# Designing a nanobody against a Neisseria periplasmic protein

Target, a periplasmic protein from Neisseria: MKKHLFAAAISLAVSTAGAATYTINSKHTHARLSVDHFATGEQSAGFYHLSGNMQFNPQSKTGFADIVIPVDTVRSGSEEVNDYLKSAELFHAARYPQIRFRSTRFHFEGSRLDVVSGSLTMRGKTAPVTLKATQFKCYQHVALKKEVCKGDFKTEIDRTRWGIDSLATTGMSKKVKVDIRIEAAKQ

Starting nanobody: QVQLQESGGGLVQPGGSLRLSCAASGLTSSINFTGWFRQAPGKEREFVAMISSSGSSTDYADSVKGRFTISRDNGKNTVYLQMDSLKPEDTAVYYCAALYAAKDGDGYVPLKISWGQGTQVTVSS

Predicted structure:
């Protein structure tokens, strides 16, 4: 008679869904700054090749972002303005070569990402910022065969909070409009 | 080292007119715009009007558009601000400004500003 020596030990494996990690696609991730200017309307400059990581868990409605912005990628319509933006008058790239955003909280309205709160370090100073999500979606990318998240964000900052106060006391705008496009692929 | 001297300020009734003048002297070779800013008590200085050195390009704050006209006298190195239909809200110290602004795409970015001493304009009934 066959001996039945095994007790059926039922191991309940509890699967915990962790936040998925996404790598920023630097080729498609940028920030554009705009300042309304008395002589010629809107002036803009962009930062390109942003890098970093984000984590996103749609089930728990949580996330994290750590984004690095190299100041030397700044582009306007002229090299003279690029040099001015990198100078000690503005971003001071020689001293502070990186701008960094670290999120503190992702805020959802229902299932939709609404706001990302965090801190911005720029020109050696850290201050809170709030990014309004105008679009955020994740989908399976056909060509990459990976999940990709795309987001558009807007904010307005007071540049003098970071000591970027060139011409601010002369009645020229302290307010900078920021438009951000993020693309990140699941690792 | 650009020096700017304003003149033409004064007291005027609502609906009245004034003409401000700004005479520039000294080293002007890097200046490509000249304009007017104003500062009311307790407020930040604000843009009023601007004219290019060639005279071919002008810009105005929305609050003064249609009432104020900026012009220049090419022979006298002088910029004028004709202020018509004056309102109590136009009461301020008016400053002439000489700007170096770098071209940037379709626009200009001011990099340096030299200021005049200011002239008082008071609009009261």
């Amino acid at each position: 008679m066959k001996k039945h020596l095994f007790a059926a030990a039922i191991s309940l494996a509890v699967s915990t869904a962790g936040a998925a990690t996404y790598t920023i696609n630097s080729k498609h991730t940028h920030a554009r700054l705009s300042v309304d200017h008395f002589a010629t309307g809107e002036q803009s400059a962009g930062f390109y090749h942003l890098s970093g990581n984000m984590q996103f868990n749609p089930q728990s409605k949580t996330g994290f972002a750590d984004i690095v912005i190299p100041v030397d990628t700044v582009r306007s319509g002229s090299e003279e303005v690029n040099d001015y933006l990198k100078s000690a008058e503005l971003f001071h790239a020689a001293r502070y070569p990186q701008i960094r955003f670290r999120s503190t909280r992702f805020h959802f309205e229902g299932s939709r990402l609404d706001v990302v709160s965090g801190s911005l370090t720029m020109r050696g100073k850290t201050a809170p910022v709030t990014l309004k999500a105008t679009q955020f979606k994740c989908y399976q990318h056909v060509a990459l065969k990976k999940e990709v998240c795309k987001g558009d964000f807007k904010t307005e900052i007071d540049r003098t909070r970071w000591g970027i106060d060139s011409l601010a006391t002369t009645g020229m705008s302290k307010k900078v409009k920021v438009d951000i496009r993020i693309e990140a692929a699941k690792q | 080292q650009v020096q700017l001297q304003e003149s033409g300020g004064g007291l005027v009734q609502p609906g009245g007119s004034l003409r401000l003048s700004c005479a520039a002297s000294g080293l002007t070779s890097s200046i490509n715009f000249t304009g007017w800013f104003r500062q009311a008590p307790g407020k930040e200085r604000e843009f009023v009007a601007m004219i290019s050195s060639s005279g071919s390009s002008t810009d105005y704050a929305d609050s003064v558009k249609g009432r104020f006209t900026i012009s220049r006298d090419n022979g006298k190195n002088t910029v004028y601000l004709q202020m018509d239909s004056l309102k109590p809200e136009d009461t301020a110290v008016y400053y002439c400004a000489a700007l170096y602004a770098a071209k940037d795409g379709d626009g200009y970015v001011p990099l340096k500003i030299s200021w005049g001493q200011g002239t008082q304009v008071t609009v009261s009934s």

Every structure and binding outcome here is a computed prediction, not a measurement.

## D59T, P110I and L111K

Could D59T, P110I and L111K cost the binder some of its grip? No, the predicted grip tightens, and this mutant becomes the parent sequence.

In CDR3, L111 rests against target E80 and Y84. K111 keeps the Y84 contact and adds a salt bridge to E80. Binder I110 still meets target H37 but trades the proline's contacts with F38, L167 and M172 for A39. In CDR2, T59 leaves target A39 and only grazes F38. The new charge pair is a plausible benefit, though no mutation is tested alone.

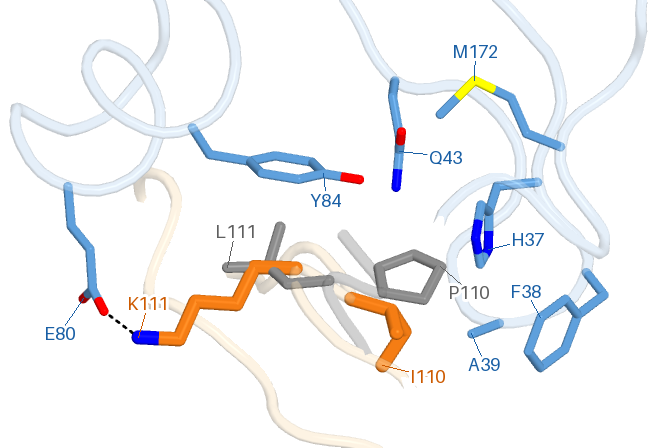
P110I and L111K near target H37, F38, E80 and Y84, with old side chains gray, new ones orange and target residues blue. The close-ups each come from a single predicted structure, whose polar contacts are dashed; some don't hold up in repeat predictions, and the text doesn't count them.

## D104A

Is binding preserved, improved or reduced following D104A? It is predicted to be preserved, and the parent sequence stays.

In CDR3, D104 hydrogen-bonds to the backbone of target loop residues G77 and S78, which alanine's side chain cannot do. Binder G105 also loses its bond to G77. Gains elsewhere may compensate: binder R45 bonds to target G171, and binder I110 reaches target L167.

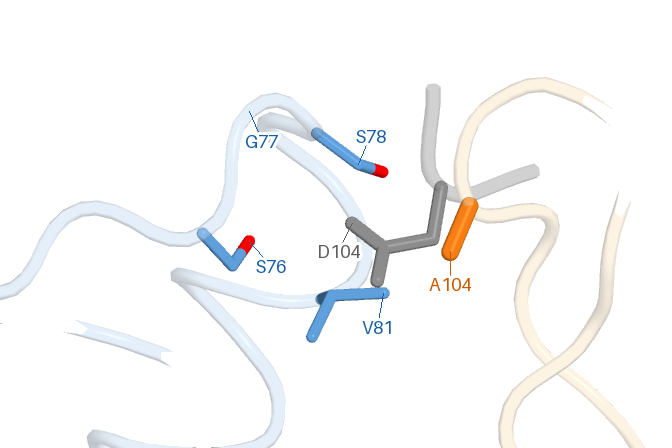
D104A beside target S76, G77, S78 and V81.

## M50S and G105W

Do M50S and G105W improve affinity? No, predicted affinity drops sharply, and neither is kept.

In the parent sequence, CDR2's M50 lies against target F38 and A39, while CDR3's G105 shares a backbone hydrogen bond with target G77. The mutant cannot be placed reliably, so its contacts are unknown. Serine may leave F38 poorly covered, or tryptophan may crowd a turn suited to glycine.

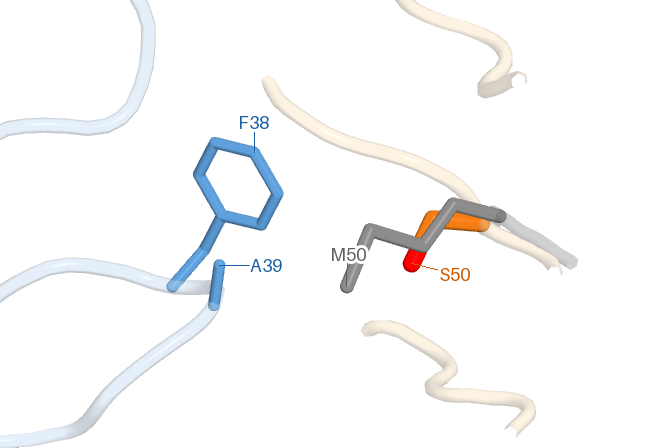
M50S, laid onto the parent's pose, beside target F38 and A39.

## T59P, Y108T and I113V

How should the T59P, Y108T and I113V mutant rank against the parent sequence? Far below it in predicted binding, so it is set aside.

Binder Y108, in CDR3, leans on target T40 and bonds to the backbone of A39, whereas binder T59 and I113 make only glancing contact. No dependable binding arrangement emerges for the mutant. Threonine may be too short to replace the tyrosine, and proline may distort CDR2.

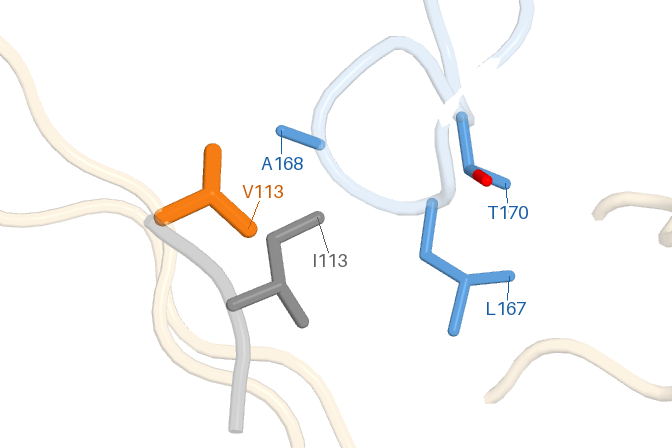
I113V near target L167, A168 and T170.

## Y108V and K111Y

Do Y108V and K111Y hurt binding? Yes, predicted binding suffers badly, and the parent sequence stands.

Tyrosine cannot reproduce binder K111's salt bridge to target E80. Valine lacks the ring and hydroxyl that binder Y108 presents to target T40 and A39. Either loss could matter, but the mutant's position is too uncertain to tell.

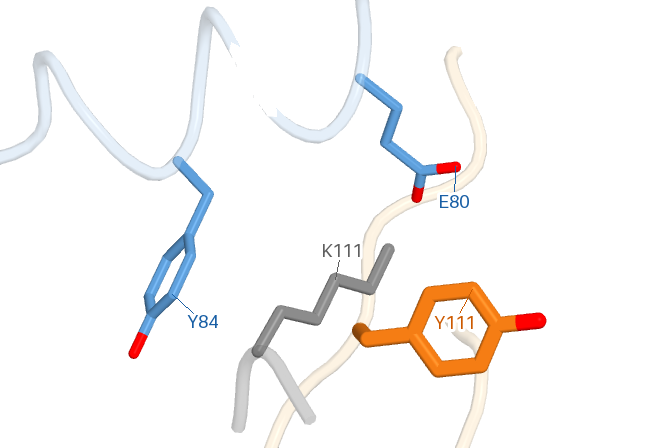
K111Y, laid onto the parent's pose, beside target E80 and Y84.

## G107S and Y108W

Are G107S and Y108W bad news for binding? No, predicted binding rises, and both join the parent sequence.

Binder G107 has no stable contact, while S107 brushes target T40. Binder W108 bonds to T40 through its own backbone, replacing the tyrosine's bond to target A39. Elsewhere, binder I110 gains contact with target L167, and binder G105 loses its bond to target G77. The pair may help by reseating CDR3.

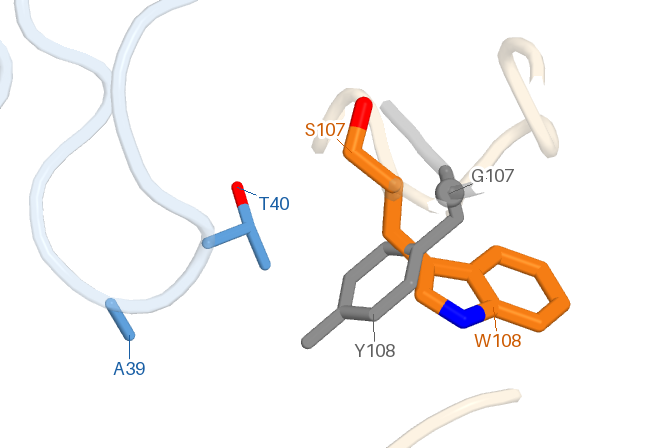
Y108W and G107S beside target A39 and T40.

## A102K, G105H and W108T

Could A102K, G105H and W108T cost the binder some grip? Yes, the predicted grip loosens greatly, and all are dropped.

In the parent's CDR3, A102 sits against target E80, G105 skims target G77, and W108 bonds to target T40. The mutant has no trustworthy placement. Lysine near E80 looks attractive, but added bulk at 102 or 105, or the missing ring at 108, may unsettle the loop.

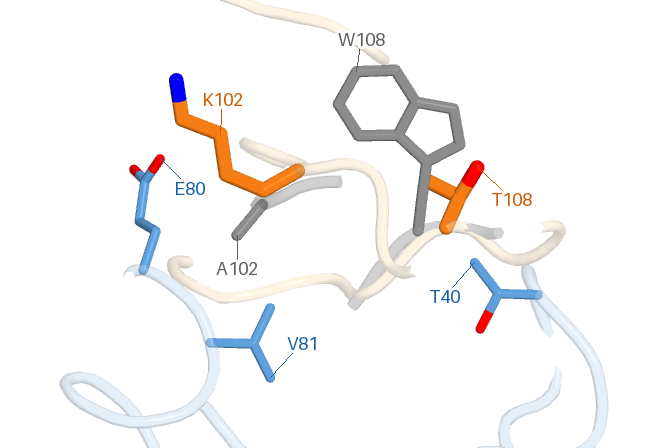
W108T and A102K near target T40, E80 and V81.

## A102V, W108Y and I113L

Is binding preserved, improved or reduced following A102V, W108Y and I113L? It is predicted to be greatly reduced, so the parent sequence stays.

These binder positions normally meet target E80, T40, and L167 with T170, respectively. Their new contacts cannot be established. Since tyrosine at 108 serves earlier designs, suspicion falls more on the bulkier V102 or the differently branched L113.

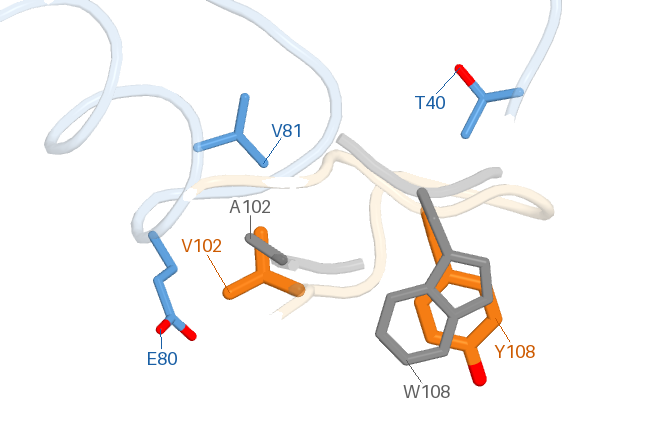
W108Y and A102V near target T40, E80 and V81.

## K103R

Does K103R improve affinity? No, predicted affinity is steady, and K103 stays.

This CDR3 residue bonds to target S78 through its backbone both before and after, which probably explains why exchanging positive side chains matters little.

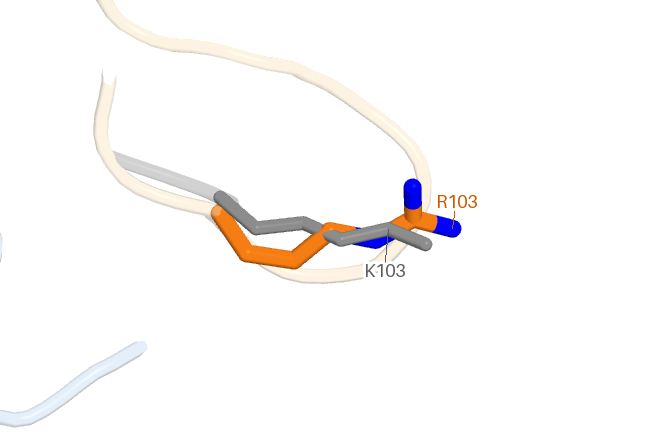
K103R, with no target residue close enough to draw.

## T59D and V109I

How should the T59D and V109I mutant rank against the parent sequence? Below it in predicted binding, so neither mutation is kept.

Binder T59 rests on target A39, whereas D59 only grazes T40. In CDR3, I109 retains valine's contacts with target Q43, V81 and Y84, but neighboring W108 loses its bond to target T40. Either the added charge or the extra bulk could be responsible.

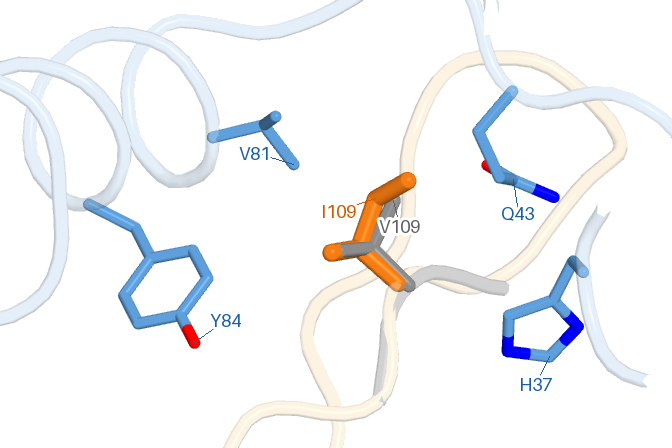
V109I among target H37, Q43, V81 and Y84.

## D104N

Does D104N hurt binding? No, it is predicted to help, and N104 enters the parent sequence.

Asparagine keeps the hydrogen bond to target G77 and exchanges the one to S78 for one to Q43. Binder G105 and S107 gain bonds to the backbone of target G77 and T40, respectively, though binder L99 leaves target F38. Since alanine brings no gain here, removing the charge seems insufficient. The amide's ability to both donate and accept hydrogen bonds probably matters.

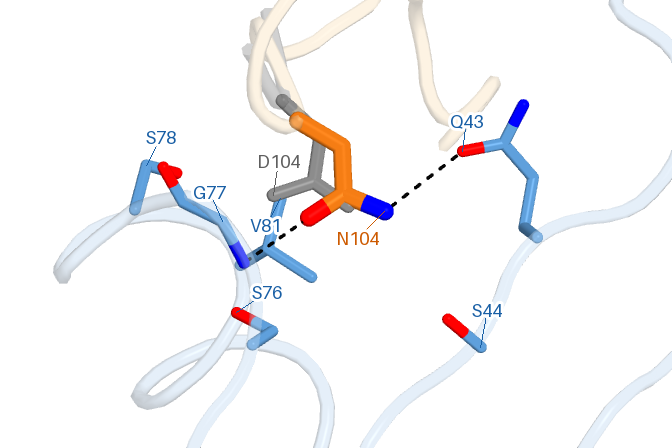
D104N near target Q43, G77, S78 and V81.

## A102W, I110L and I113F

Are A102W, I110L and I113F bad news? Yes, predicted binding suffers severely, and the mutant is discarded.

Binder I110 nestles against target H37, F38 and L167. Binder I113 also meets L167, and binder A102 meets target E80. Large rings may overfill these sites, although without a reliable model of the complex this remains a guess.

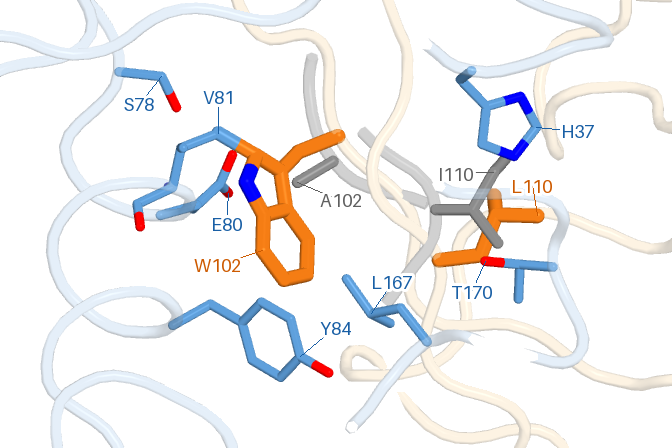
I110L and A102W near target H37, E80, Y84 and L167.

## N104D, G105R and I110Q

Could N104D, G105R and I110Q weaken the grip? Yes, the predicted grip is far looser, and the parent sequence stands.

How this mutant would sit is unclear. N104D undoes a favorable mutation, R105 may disturb the backbone bond to target G77, and Q110 offers a polar amide to the hydrophobic target residues F38 and L167.

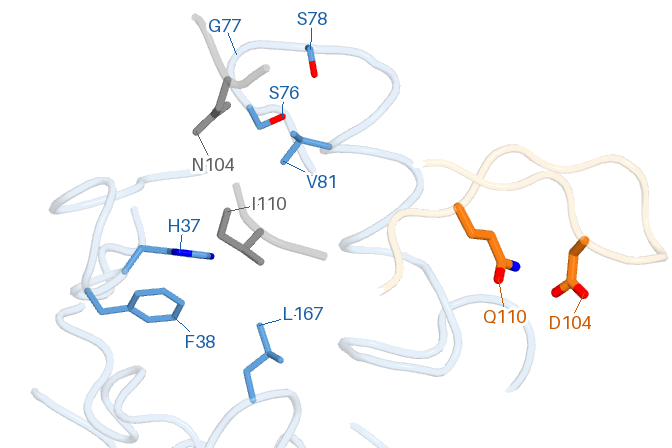
I110Q and N104D, laid onto the parent's pose, near target H37, F38, G77 and L167.

## T59S and N104K

Is binding preserved, improved or reduced following T59S and N104K? It is sharply reduced in the prediction, and neither is kept.

Binder K104 bonds to the backbone of target S44, abandoning Q43 and G77. Binder K103, G105 and S107 lose their bonds to target S78, G77 and T40, suggesting that the long lysine disrupts the surrounding network. Binder S59 also has less contact with target A39, which may contribute.

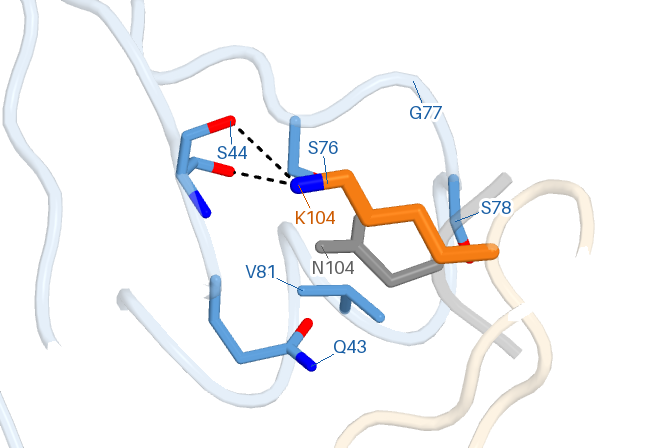
N104K near target Q43, S44, G77 and S78.

## S107E and I110L

Do S107E and I110L improve affinity? No, predicted affinity drops steeply, and the parent sequence is retained.

Binder E107 keeps serine's bond to target Q43 but not to T40. Binder L110 still contacts target H37, F38 and L167, yet loses its backbone bond to H37. The salt bridge from binder E44 to target K174 also disappears, suggesting a wider shift that either mutation could cause.

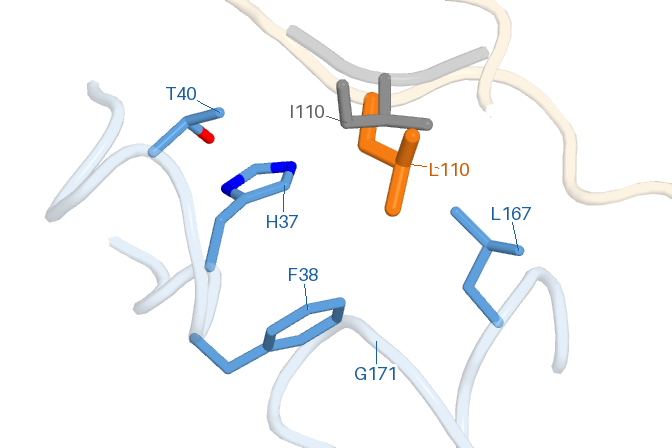
I110L near target H37, F38, T40 and L167.

## What this target wants

The best design carries D59T, D104N, G107S, Y108W, P110I and L111K. It is predicted to bind far better than the start, with moderate confidence in the modelled interface.

Final nanobody: QVQLQESGGGLVQPGGSLRLSCAASGLTSSINFTGWFRQAPGKEREFVAMISSSGSSTTYADSVKGRFTISRDNGKNTVYLQMDSLKPEDTAVYYCAALYAAKNGDSWVIKKISWGQGTQVTVSS

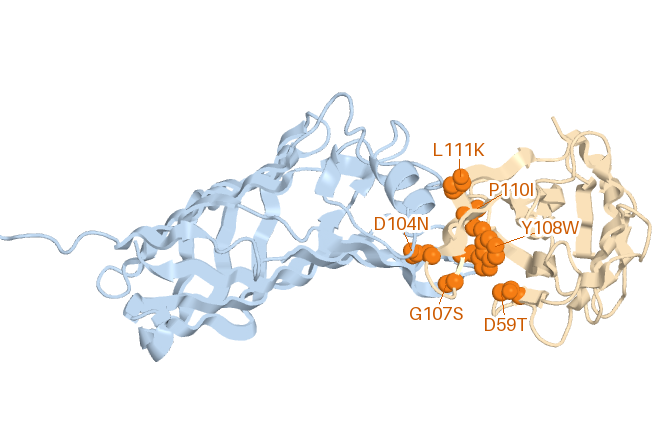
The final complex, with the target pale blue, the binder pale orange and mutated side chains as orange spheres.

The predictions favor a CDR3 with a polar stretch followed by a hydrophobic one. N104, G105 and S107 hydrogen-bond around target T40, Q43 and G77, beside an aromatic residue at binder position 108. V109, I110 and I113 then cover target H37, F38, V81, Y84 and L167, while binder K111 pairs with target E80.

Outside CDR3, binder F37, F47, M50 and T59 surround target F38 and A39, and binder E44, R45 and W115 hold the target loop from T169 to K174. The framework positions are never varied.

The predictions disfavor mutants with bulk at binder 102 or 105, lysine at 104, glutamate at 107, small side chains at 108, or replacements for I110, K111 or I113. These warnings all come from combined mutations, and D104N is the only gain traced to a single change.